# Substitutions in a nanobody directed against dihydrofolate reductase

The surface covered by the nanobody on dihydrofolate reductase from Bacteroidia consisted mostly of loops, with contributions from helices and a strand. It offered aromatic and aliphatic side chains, several charges and accessible backbone groups. All structures and outcomes were computed rather than measured, with changes in binding reflecting how a structure prediction model rated each variant's interface.

Target sequence: MHISIIVVIDKKGGIGFSGDQLAYISGDLKRFKQLTTGHPIVMGRKTYESLPNGALPNRRNIVLTRNPQLTCNGCEMARTIEDVLDKCRKEQELFVIGGGEVYDIFMPVATRIYFTHIHHKFDDVDTWFPEIKRDDWNSVMMEGPFTDPKTNLQFSYETVERK

Starting nanobody: EVQLVESGGGLVQPGGSLRLSCAASGFTFSGSTMSWVRQAPGKGLEWVATIFRGVDATDYVDSVKGRFTISRDNAKKSLYLQMNSLRAEDTAVYYCAKINGTMPATYIAYRGQGTLVTVSS

Backbone model:
Amino acid sequence: MHISIIVVIDKKGGIGFSGDQLAYISGDLKRFKQLTTGHPIVMGRKTYESLPNGALPNRRNIVLTRNPQLTCNGCEMARTIEDVLDKCRKEQELFVIGGGEVYDIFMPVATRIYFTHIHHKFDDVDTWFPEIKRDDWNSVMMEGPFTDPKTNLQFSYETVERK
Amino acid sequence: EVQLVESGGGLVQPGGSLRLSCAASGFTFSGSTMSWVRQAPGKGLEWVATIFRGVDATDYVDSVKGRFTISRDNAKKSLYLQMNSLRAEDTAVYYCAKINGTMPATYIAYRGQGTLVTVSS
Repeated sequence: MHISIIVVIDKKGGIGFSGDQLAYISGDLKRFKQLTTGHPIVMGRKTYESLPNGALPNRRNIVLTRNPQLTCNGCEMARTIEDVLDKCRKEQELFVIGGGEVYDIFMPVATRIYFTHIHHKFDDVDTWFPEIKRDDWNSVMMEGPFTDPKTNLQFSYETVERK
Repeated sequence: EVQLVESGGGLVQPGGSLRLSCAASGFTFSGSTMSWVRQAPGKGLEWVATIFRGVDATDYVDSVKGRFTISRDNAKKSLYLQMNSLRAEDTAVYYCAKINGTMPATYIAYRGQGTLVTVSS
């Protein structure tokens, strides 16, 4: 089973500010749906609570939280990384979709990262992606650069796999 | 506490102009994506315009392109909507909104109480 992190990252490794993503890129949402549909996704409580329509359709939604009183319609609750991995033991690929704490928890076991690289340094950032040692990872796919027509931000896709 | 206070609505004839203002407090305004949304009588919310955080970019619903201009003043923590060539179908309550997003979704995090714009002969 691949444990795949999917993340949007700026030039400084930033991923968020005050519970908000750094950039709005419509092409990235389409790619996110294409990659994750048909596979389980795991997220933190704050990420789940930000979903305006609750659990994302056409995929298993797993919420990693230690809060025993959190309930969700259309999702599975997990308290530990081991519980998540056990729930997914028959799956081909698990997607880790954030936020920052969940990225930290899964980084030691992640076998793949799907990057969206924003070619911009945002000034207001308070959440960063964990630092990785590039020597431990192979870059196996590169696409781009692309330009978002609404924001004029340049971005690229990169897939890396753990050696 | 997040607060968004709209002003500048009123009664105007077709072809006229209004400038809406929104005073913001309780969050980092310069680091926020901001929108105007509106609600016509008996209808749901409609997105009007967005000004994006961190870049020099705006976007508009097709029906207002070329007539409306969204702008911001980060020093005054204020959002604006200049509305020109107003039409009867622009009649609505206009709301200032702070937009948040995560990778899979965007949403209105906070919304003001609104200001009424009436376009009538």

Residues were numbered sequentially along each chain, without an antibody numbering scheme. All three of the binder's complementarity-determining regions (CDRs) met target Tyr24. CDR1 also reached target Phe17, CDR2 lay against Leu22, His120 and the segment around Thr151, and CDR3 extended from Asp20 and Gln21 to Phe32 and Pro52. Each trial was compared with the working design, the best obtained up to that point.

## Trial 1. Position 107

According to the model, changing tyrosine 107 to glutamine probably lowered affinity. The CDR3 tyrosine had rested against target Ser50 and Pro52, whereas the variant could not be placed reliably and was set aside. Aromatic rings stack well on proline, and a flexible amide was plausibly a poor replacement.

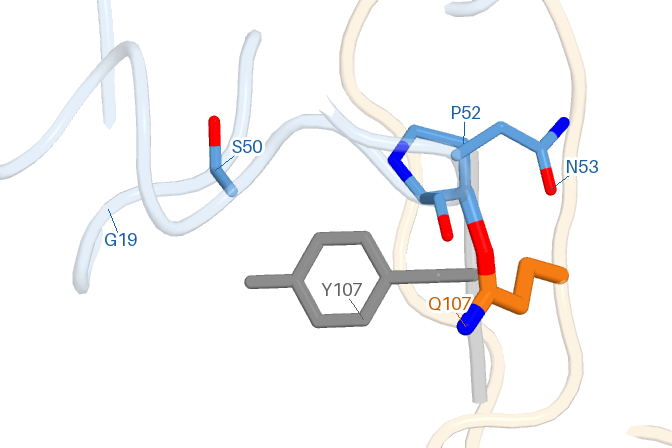
Tyrosine 107 (gray) to glutamine (orange), with target Ser50, Pro52 and Asn53 in blue. Here and below, any dashes link polar atoms that lie close in one sampled model; the description keeps to bonds found in a majority of the models.

## Trial 2. Positions 28, 31 and 107

The prediction for threonine 28 to valine, glycine 31 to asparagine and tyrosine 107 to glutamate was that binding fell sharply. In CDR1, Thr28 had packed against target Phe17, and Gly31 had grazed target Phe17 and Asp124. No dependable pose emerged. Losing the Tyr107 ring may again have contributed, although its share could not be separated, and the set was discarded.

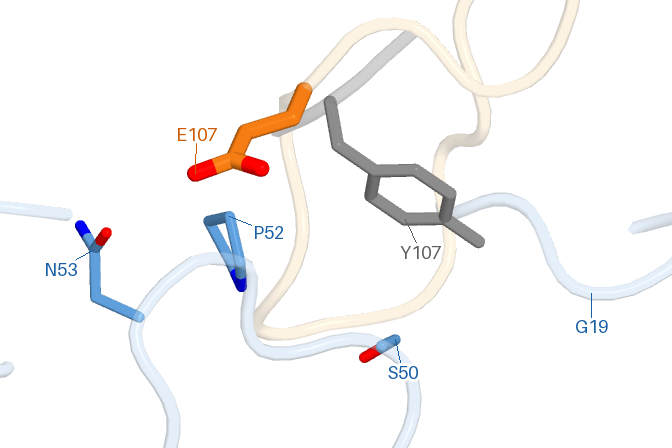
Tyrosine 107 to glutamate, superimposed on the earlier pose, near target Ser50 and Pro52.

## Trial 3. Position 53

For the binder with arginine 53 changed to leucine, predicted association was strongly disfavored relative to the working design. This CDR2 arginine had lain against target Leu22 and hydrogen-bonded to the backbone of target Leu22 and Asp124. The variant's position was uncertain, but a leucine side chain cannot donate hydrogen bonds, which likely explained the loss. Arginine was retained.

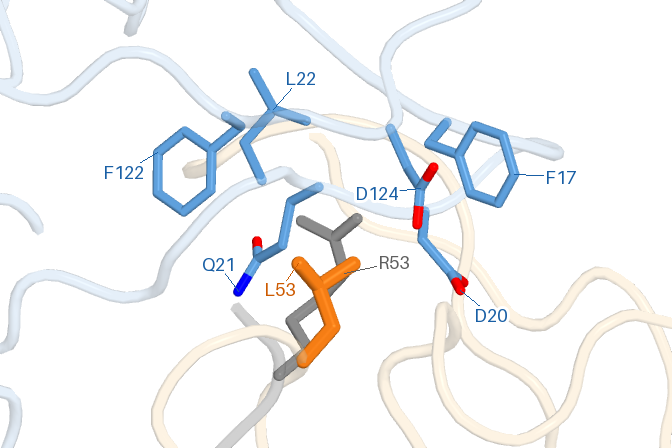
Arginine 53 to leucine, with target Leu22, Phe122 and Asp124.

## Trial 4. Position 99

With isoleucine 99 changed to phenylalanine, the binder was expected to attach about as firmly as before. Ile99, in CDR3, had engaged target Tyr24 through packing and a backbone hydrogen bond, while phenylalanine only brushed target Asp20 and Tyr24. The original contacts therefore appeared dispensable, but the substitution brought no gain and was not kept.

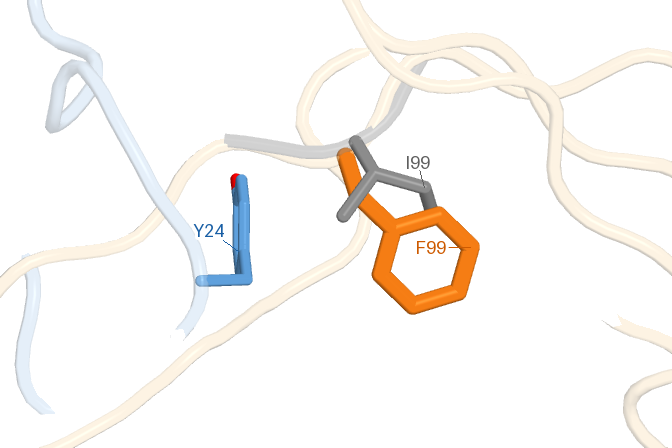
Isoleucine 99 to phenylalanine beside target Tyr24.

## Trial 5. Positions 53, 55 and 106

In the model, arginine 53 to leucine, valine 55 to tyrosine and threonine 106 to valine probably reduced affinity greatly. Val55 in CDR2 had contacted target Leu153, and Thr106 in CDR3 had contacted target Tyr24. The variant had no credible placement and was dropped. Because the Arg53 substitution had been so damaging alone, little could be inferred about its companions.

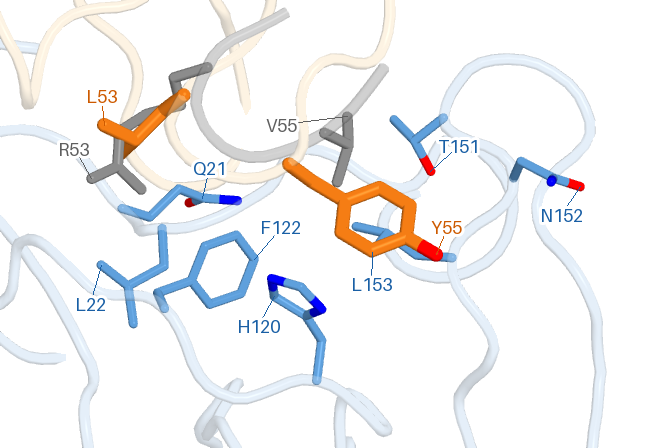
Arginine 53 to leucine and valine 55 to tyrosine, with target Leu22, His120 and Leu153.

## Trial 6. Positions 55, 57, 100 and 106

For valine 55 to histidine, alanine 57 to threonine, asparagine 100 to lysine and threonine 106 to tryptophan, the computed verdict was a steep drop in binding. The original residues had met target Leu153, Thr151, Asp20 and Tyr24, respectively. Every replacement was larger, so crowding was possible, but no trustworthy structure was available to locate it. None was adopted.

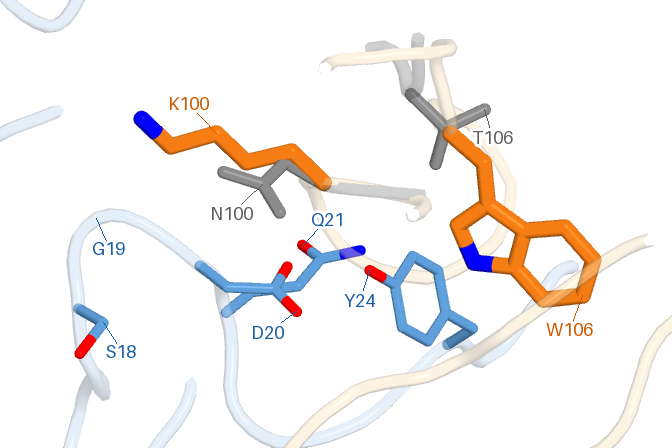
Threonine 106 to tryptophan and asparagine 100 to lysine, overlaid on the earlier pose, near target Asp20 and Tyr24.

## Trial 7. Positions 53, 59 and 99

For the variant combining arginine 53 to glutamate, aspartate 59 to asparagine and isoleucine 99 to leucine, modelled association was heavily disfavored. Its pose was unresolved, including any contact of Leu99 with target Tyr24. Glutamate would replace a hydrogen-bond donor with a negative charge near target Asp124, and asparagine would forfeit the CDR2 salt bridge to target Lys150. Either could have mattered, and the working design stood.

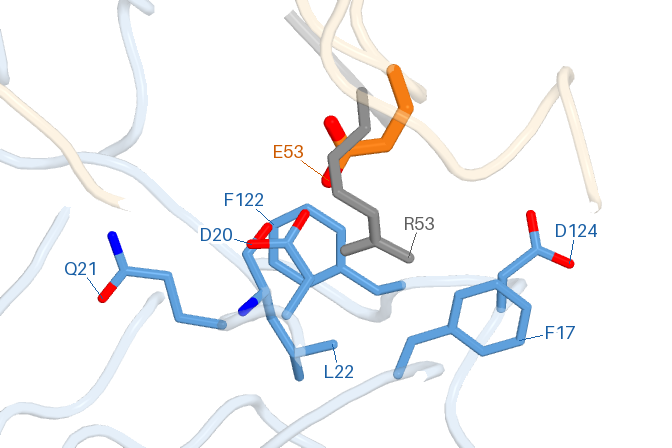
Arginine 53 to glutamate, placed on the earlier pose, with target Leu22 and Asp124.

## Trial 8. Position 33

With threonine 33 changed to phenylalanine, the binder was predicted to attach far less firmly. This CDR1 threonine had sat against target Tyr24, where the three binder loops converged. A phenyl ring may have been too bulky for that junction, although the model gave no reliable arrangement to confirm it. The substitution was rejected.

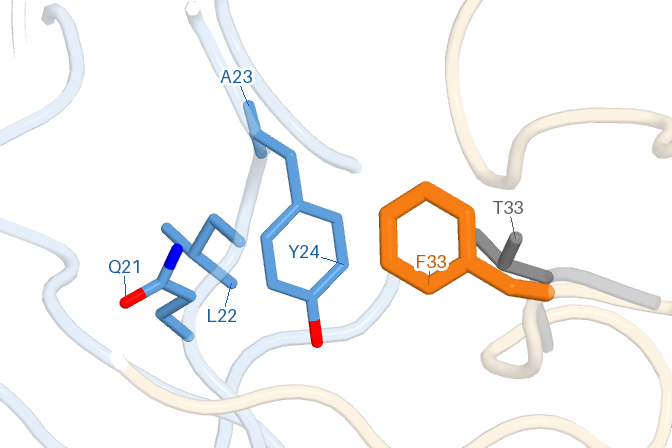
Threonine 33 to phenylalanine, with target Gln21, Leu22, Ala23 and Tyr24.

## Trial 9. Position 33

By the model's estimate, changing threonine 33 to serine probably lowered affinity. Lacking threonine's methyl group, serine scarcely reached target Tyr24, and the backbone hydrogen bond from binder Ile99 to that tyrosine also disappeared. Together with the phenylalanine result, this suggested that threonine's size suited the site in this design, and it was retained.

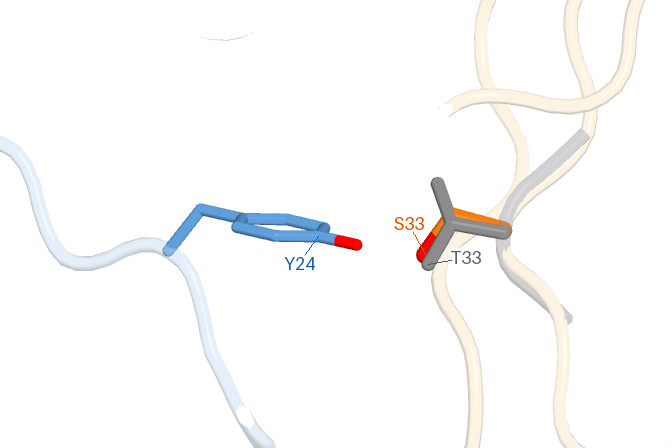
Threonine 33 to serine beside target Tyr24.

## Trial 10. Position 101

The prediction for glycine 101 to serine was essentially unchanged binding. This CDR3 position kept its backbone hydrogen bonds to target Asp20 and Gln21, while its bond to target Tyr24 gave way to packing. The site apparently had room for a side chain, although serine was not carried forward.

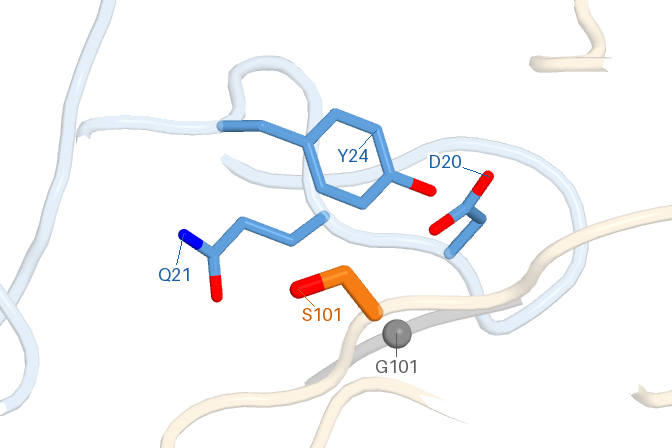
Glycine 101 to serine, with target Asp20, Gln21 and Tyr24.

## Trial 11. Position 106

For the binder with threonine 106 changed to isoleucine, predicted association was favored over the working design. Both residues lay against target Tyr24, and binder Ile99 lost its backbone hydrogen bond to that residue, so the contacts alone did not explain the gain. A larger, wholly nonpolar side chain may have matched the aromatic ring better. Ile106 entered the working design.

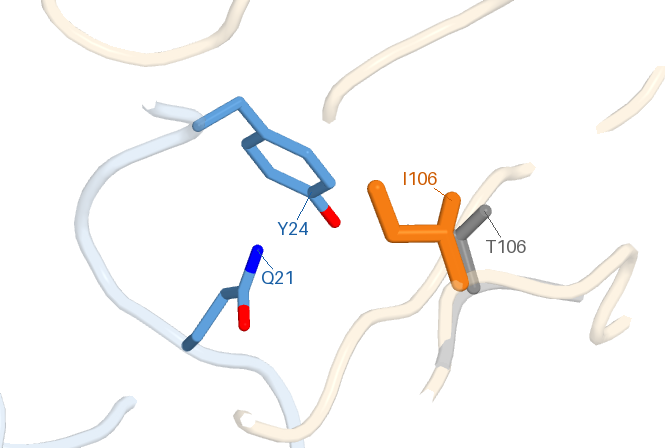
Threonine 106 to isoleucine, with target Gln21 and Tyr24.

## Trial 12. Positions 52, 53 and 101

Carrying phenylalanine 52 to glutamate, arginine 53 to phenylalanine and glycine 101 to alanine, the binder was expected to hold much less firmly. Phe52 in CDR2 had packed against target Tyr24 and Thr151. The variant could not be positioned with confidence and was discarded. Since position 101 had tolerated serine, the loss of the Phe52 ring and the Arg53 hydrogen bonds seemed the likelier cause.

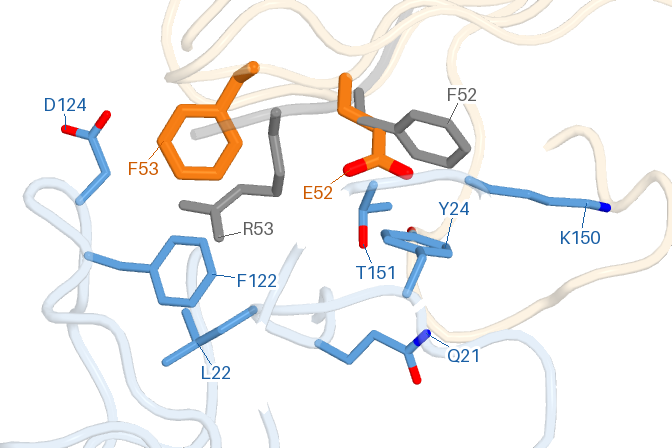
Arginine 53 to phenylalanine and phenylalanine 52 to glutamate, superimposed on the earlier pose, with target Tyr24, Asp124 and Thr151.

## Trial 13. Positions 33, 54, 100 and 106

According to the model, threonine 33 to asparagine, glycine 54 to arginine, asparagine 100 to serine and isoleucine 106 to valine probably weakened affinity severely. Gly54 in CDR2 had hydrogen-bonded through its backbone to target His120, while the others had contacted target Tyr24 or Asp20. Arginine may have fitted poorly in place of glycine, or packing around Tyr24 may have suffered. Without a settled pose the cause remained open, and none was kept.

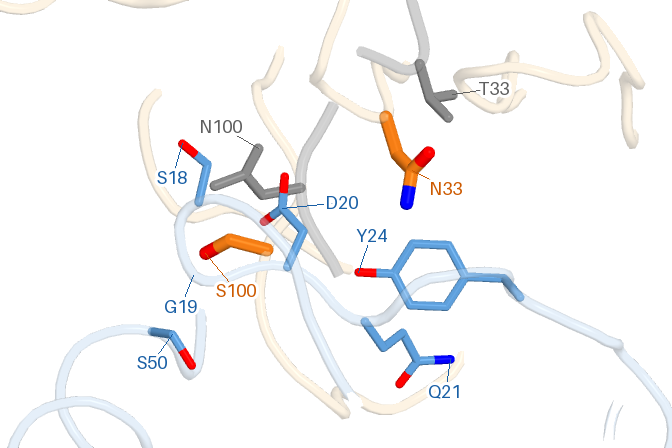
Asparagine 100 to serine and threonine 33 to asparagine, with target Asp20, Gln21 and Tyr24.

## Trial 14. Positions 101, 104 and 105

For glycine 101 to isoleucine, proline 104 to glycine and alanine 105 to methionine, the computed verdict was that binding rose. Within CDR3, Ile101 preserved the backbone hydrogen bonds to target Asp20 and Gln21 and packed against Gln21 and Tyr24. Gly104 gave up proline's contacts with target Phe32, Leu51 and Leu56 but formed a backbone hydrogen bond to Gln21. Met105 retained contact with target Pro52 and extended to Leu29 and Leu56.

Elsewhere, binder Tyr107 gained a hydrogen bond to the backbone of target Ser50. Binder Thr33 and Ile99 ceased to pack against target Tyr24, as did binder Met103 against target Ile6. A more flexible loop may have let the larger hydrophobic side chains settle, although no substitution could be credited individually. All three were carried forward.

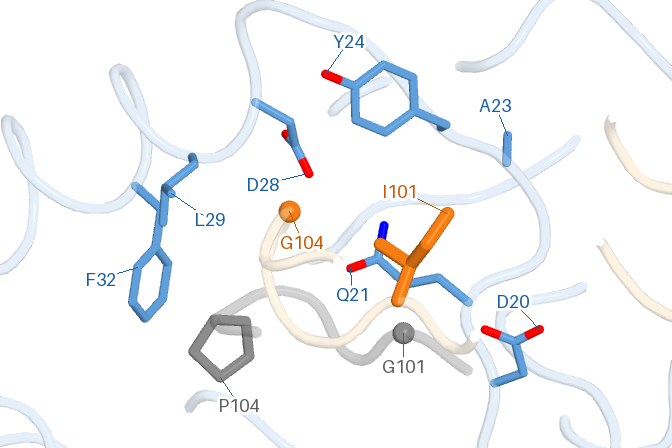
Glycine 101 to isoleucine and proline 104 to glycine, with target Gln21, Tyr24 and Phe32.

## Trial 15. Positions 99, 101, 105 and 106

For the variant combining isoleucine 99 to valine, isoleucine 101 to phenylalanine, methionine 105 to alanine and isoleucine 106 to valine, modelled association was disfavored. Val99 remained marginal to the interface, and Val106 still met target Tyr24. Phe101 kept the backbone hydrogen bonds and lay against target Ala23 and Tyr24, while Ala105 touched target Pro52 but fell short of Leu29 and Leu56. Binder Asp59 also lost its packing against target Lys150, and binder Tyr107 its bond to target Ser50. Reduced hydrophobic coverage was a plausible cause, and the set was not adopted.

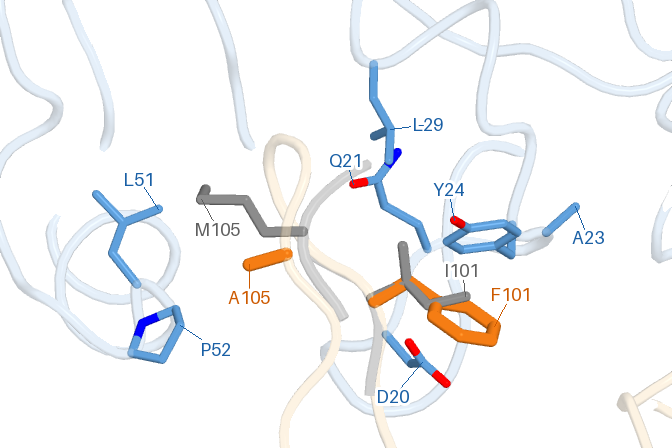
Isoleucine 101 to phenylalanine and methionine 105 to alanine, with target Ala23, Tyr24, Leu29 and Pro52.

## Trial 16. Positions 99, 100, 103 and 108

Carrying isoleucine 99 to methionine, asparagine 100 to arginine, methionine 103 to leucine and isoleucine 108 to valine, the binder was predicted to attach more firmly. Arg100 formed a salt bridge with target Asp20, where asparagine had only packed. Leu103 kept the backbone hydrogen bond to target Gln21 and the contacts with Phe32 and Ile97, and added Leu51. Position 99 still only skimmed target Asp20, and position 108 made no consistent contact.

Binder Ile101 also gained contact with target Ala23, while binder Met105 lost target Leu56. Charge pairing and a better hydrophobic fit were reasonable explanations, though neither was isolated. All four CDR3 substitutions were retained.

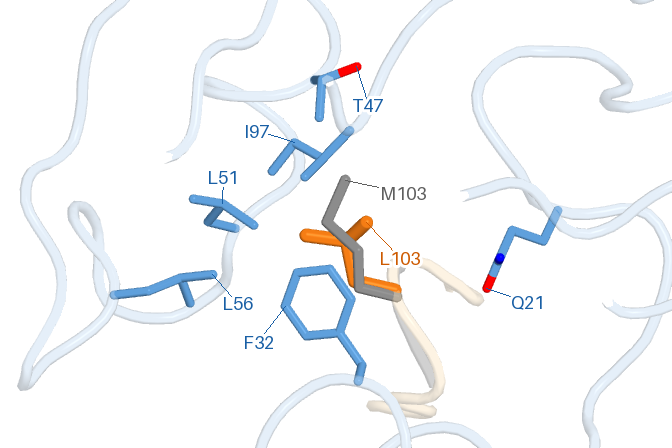
Methionine 103 to leucine, with target Gln21, Phe32, Leu51 and Ile97.

## The resulting design and the target's preferences

The best design combined the substitutions of trials 11, 14 and 16, all in CDR3. It was predicted to bind far better than the starting nanobody, with a confidently modelled interface.

Final nanobody: EVQLVESGGGLVQPGGSLRLSCAASGFTFSGSTMSWVRQAPGKGLEWVATIFRGVDATDYVDSVKGRFTISRDNAKKSLYLQMNSLRAEDTAVYYCAKMRITLGMIYVAYRGQGTLVTVSS

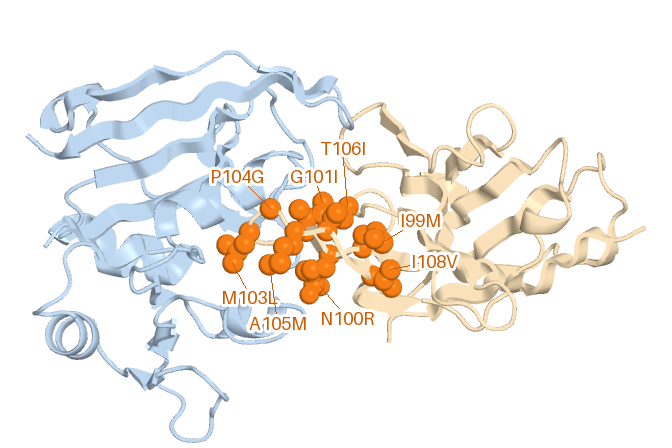
The final complex, with the target in pale blue, the binder in pale orange and the substituted side chains as orange spheres.

The predictions favored a binder that preserved CDR2, above all Arg53 as a hydrogen-bond donor to the target backbone. Aromatic Phe52, Gly54 and acidic Asp59 also held contacts there, although they were varied only in combinations. In CDR3, the favored arrangement placed isoleucines 101 and 106 against target Tyr24, and hydrophobic Leu103 and Met105 on the target patch formed by Leu29, Phe32, Leu51 and Pro52. It also paired Arg100 with target Asp20, set the Tyr107 ring on target Pro52, and maintained backbone hydrogen bonds to target Gln21. Of the adopted substitutions, only Ile106 was supported on its own.

The predictions argued against removing the binder's Arg53, exchanging Tyr107 for a polar, nonaromatic residue, or replacing Thr33 with a much bulkier or a smaller side chain. They favored adding nonpolar surface and a complementary charge in CDR3 while leaving these anchors in place.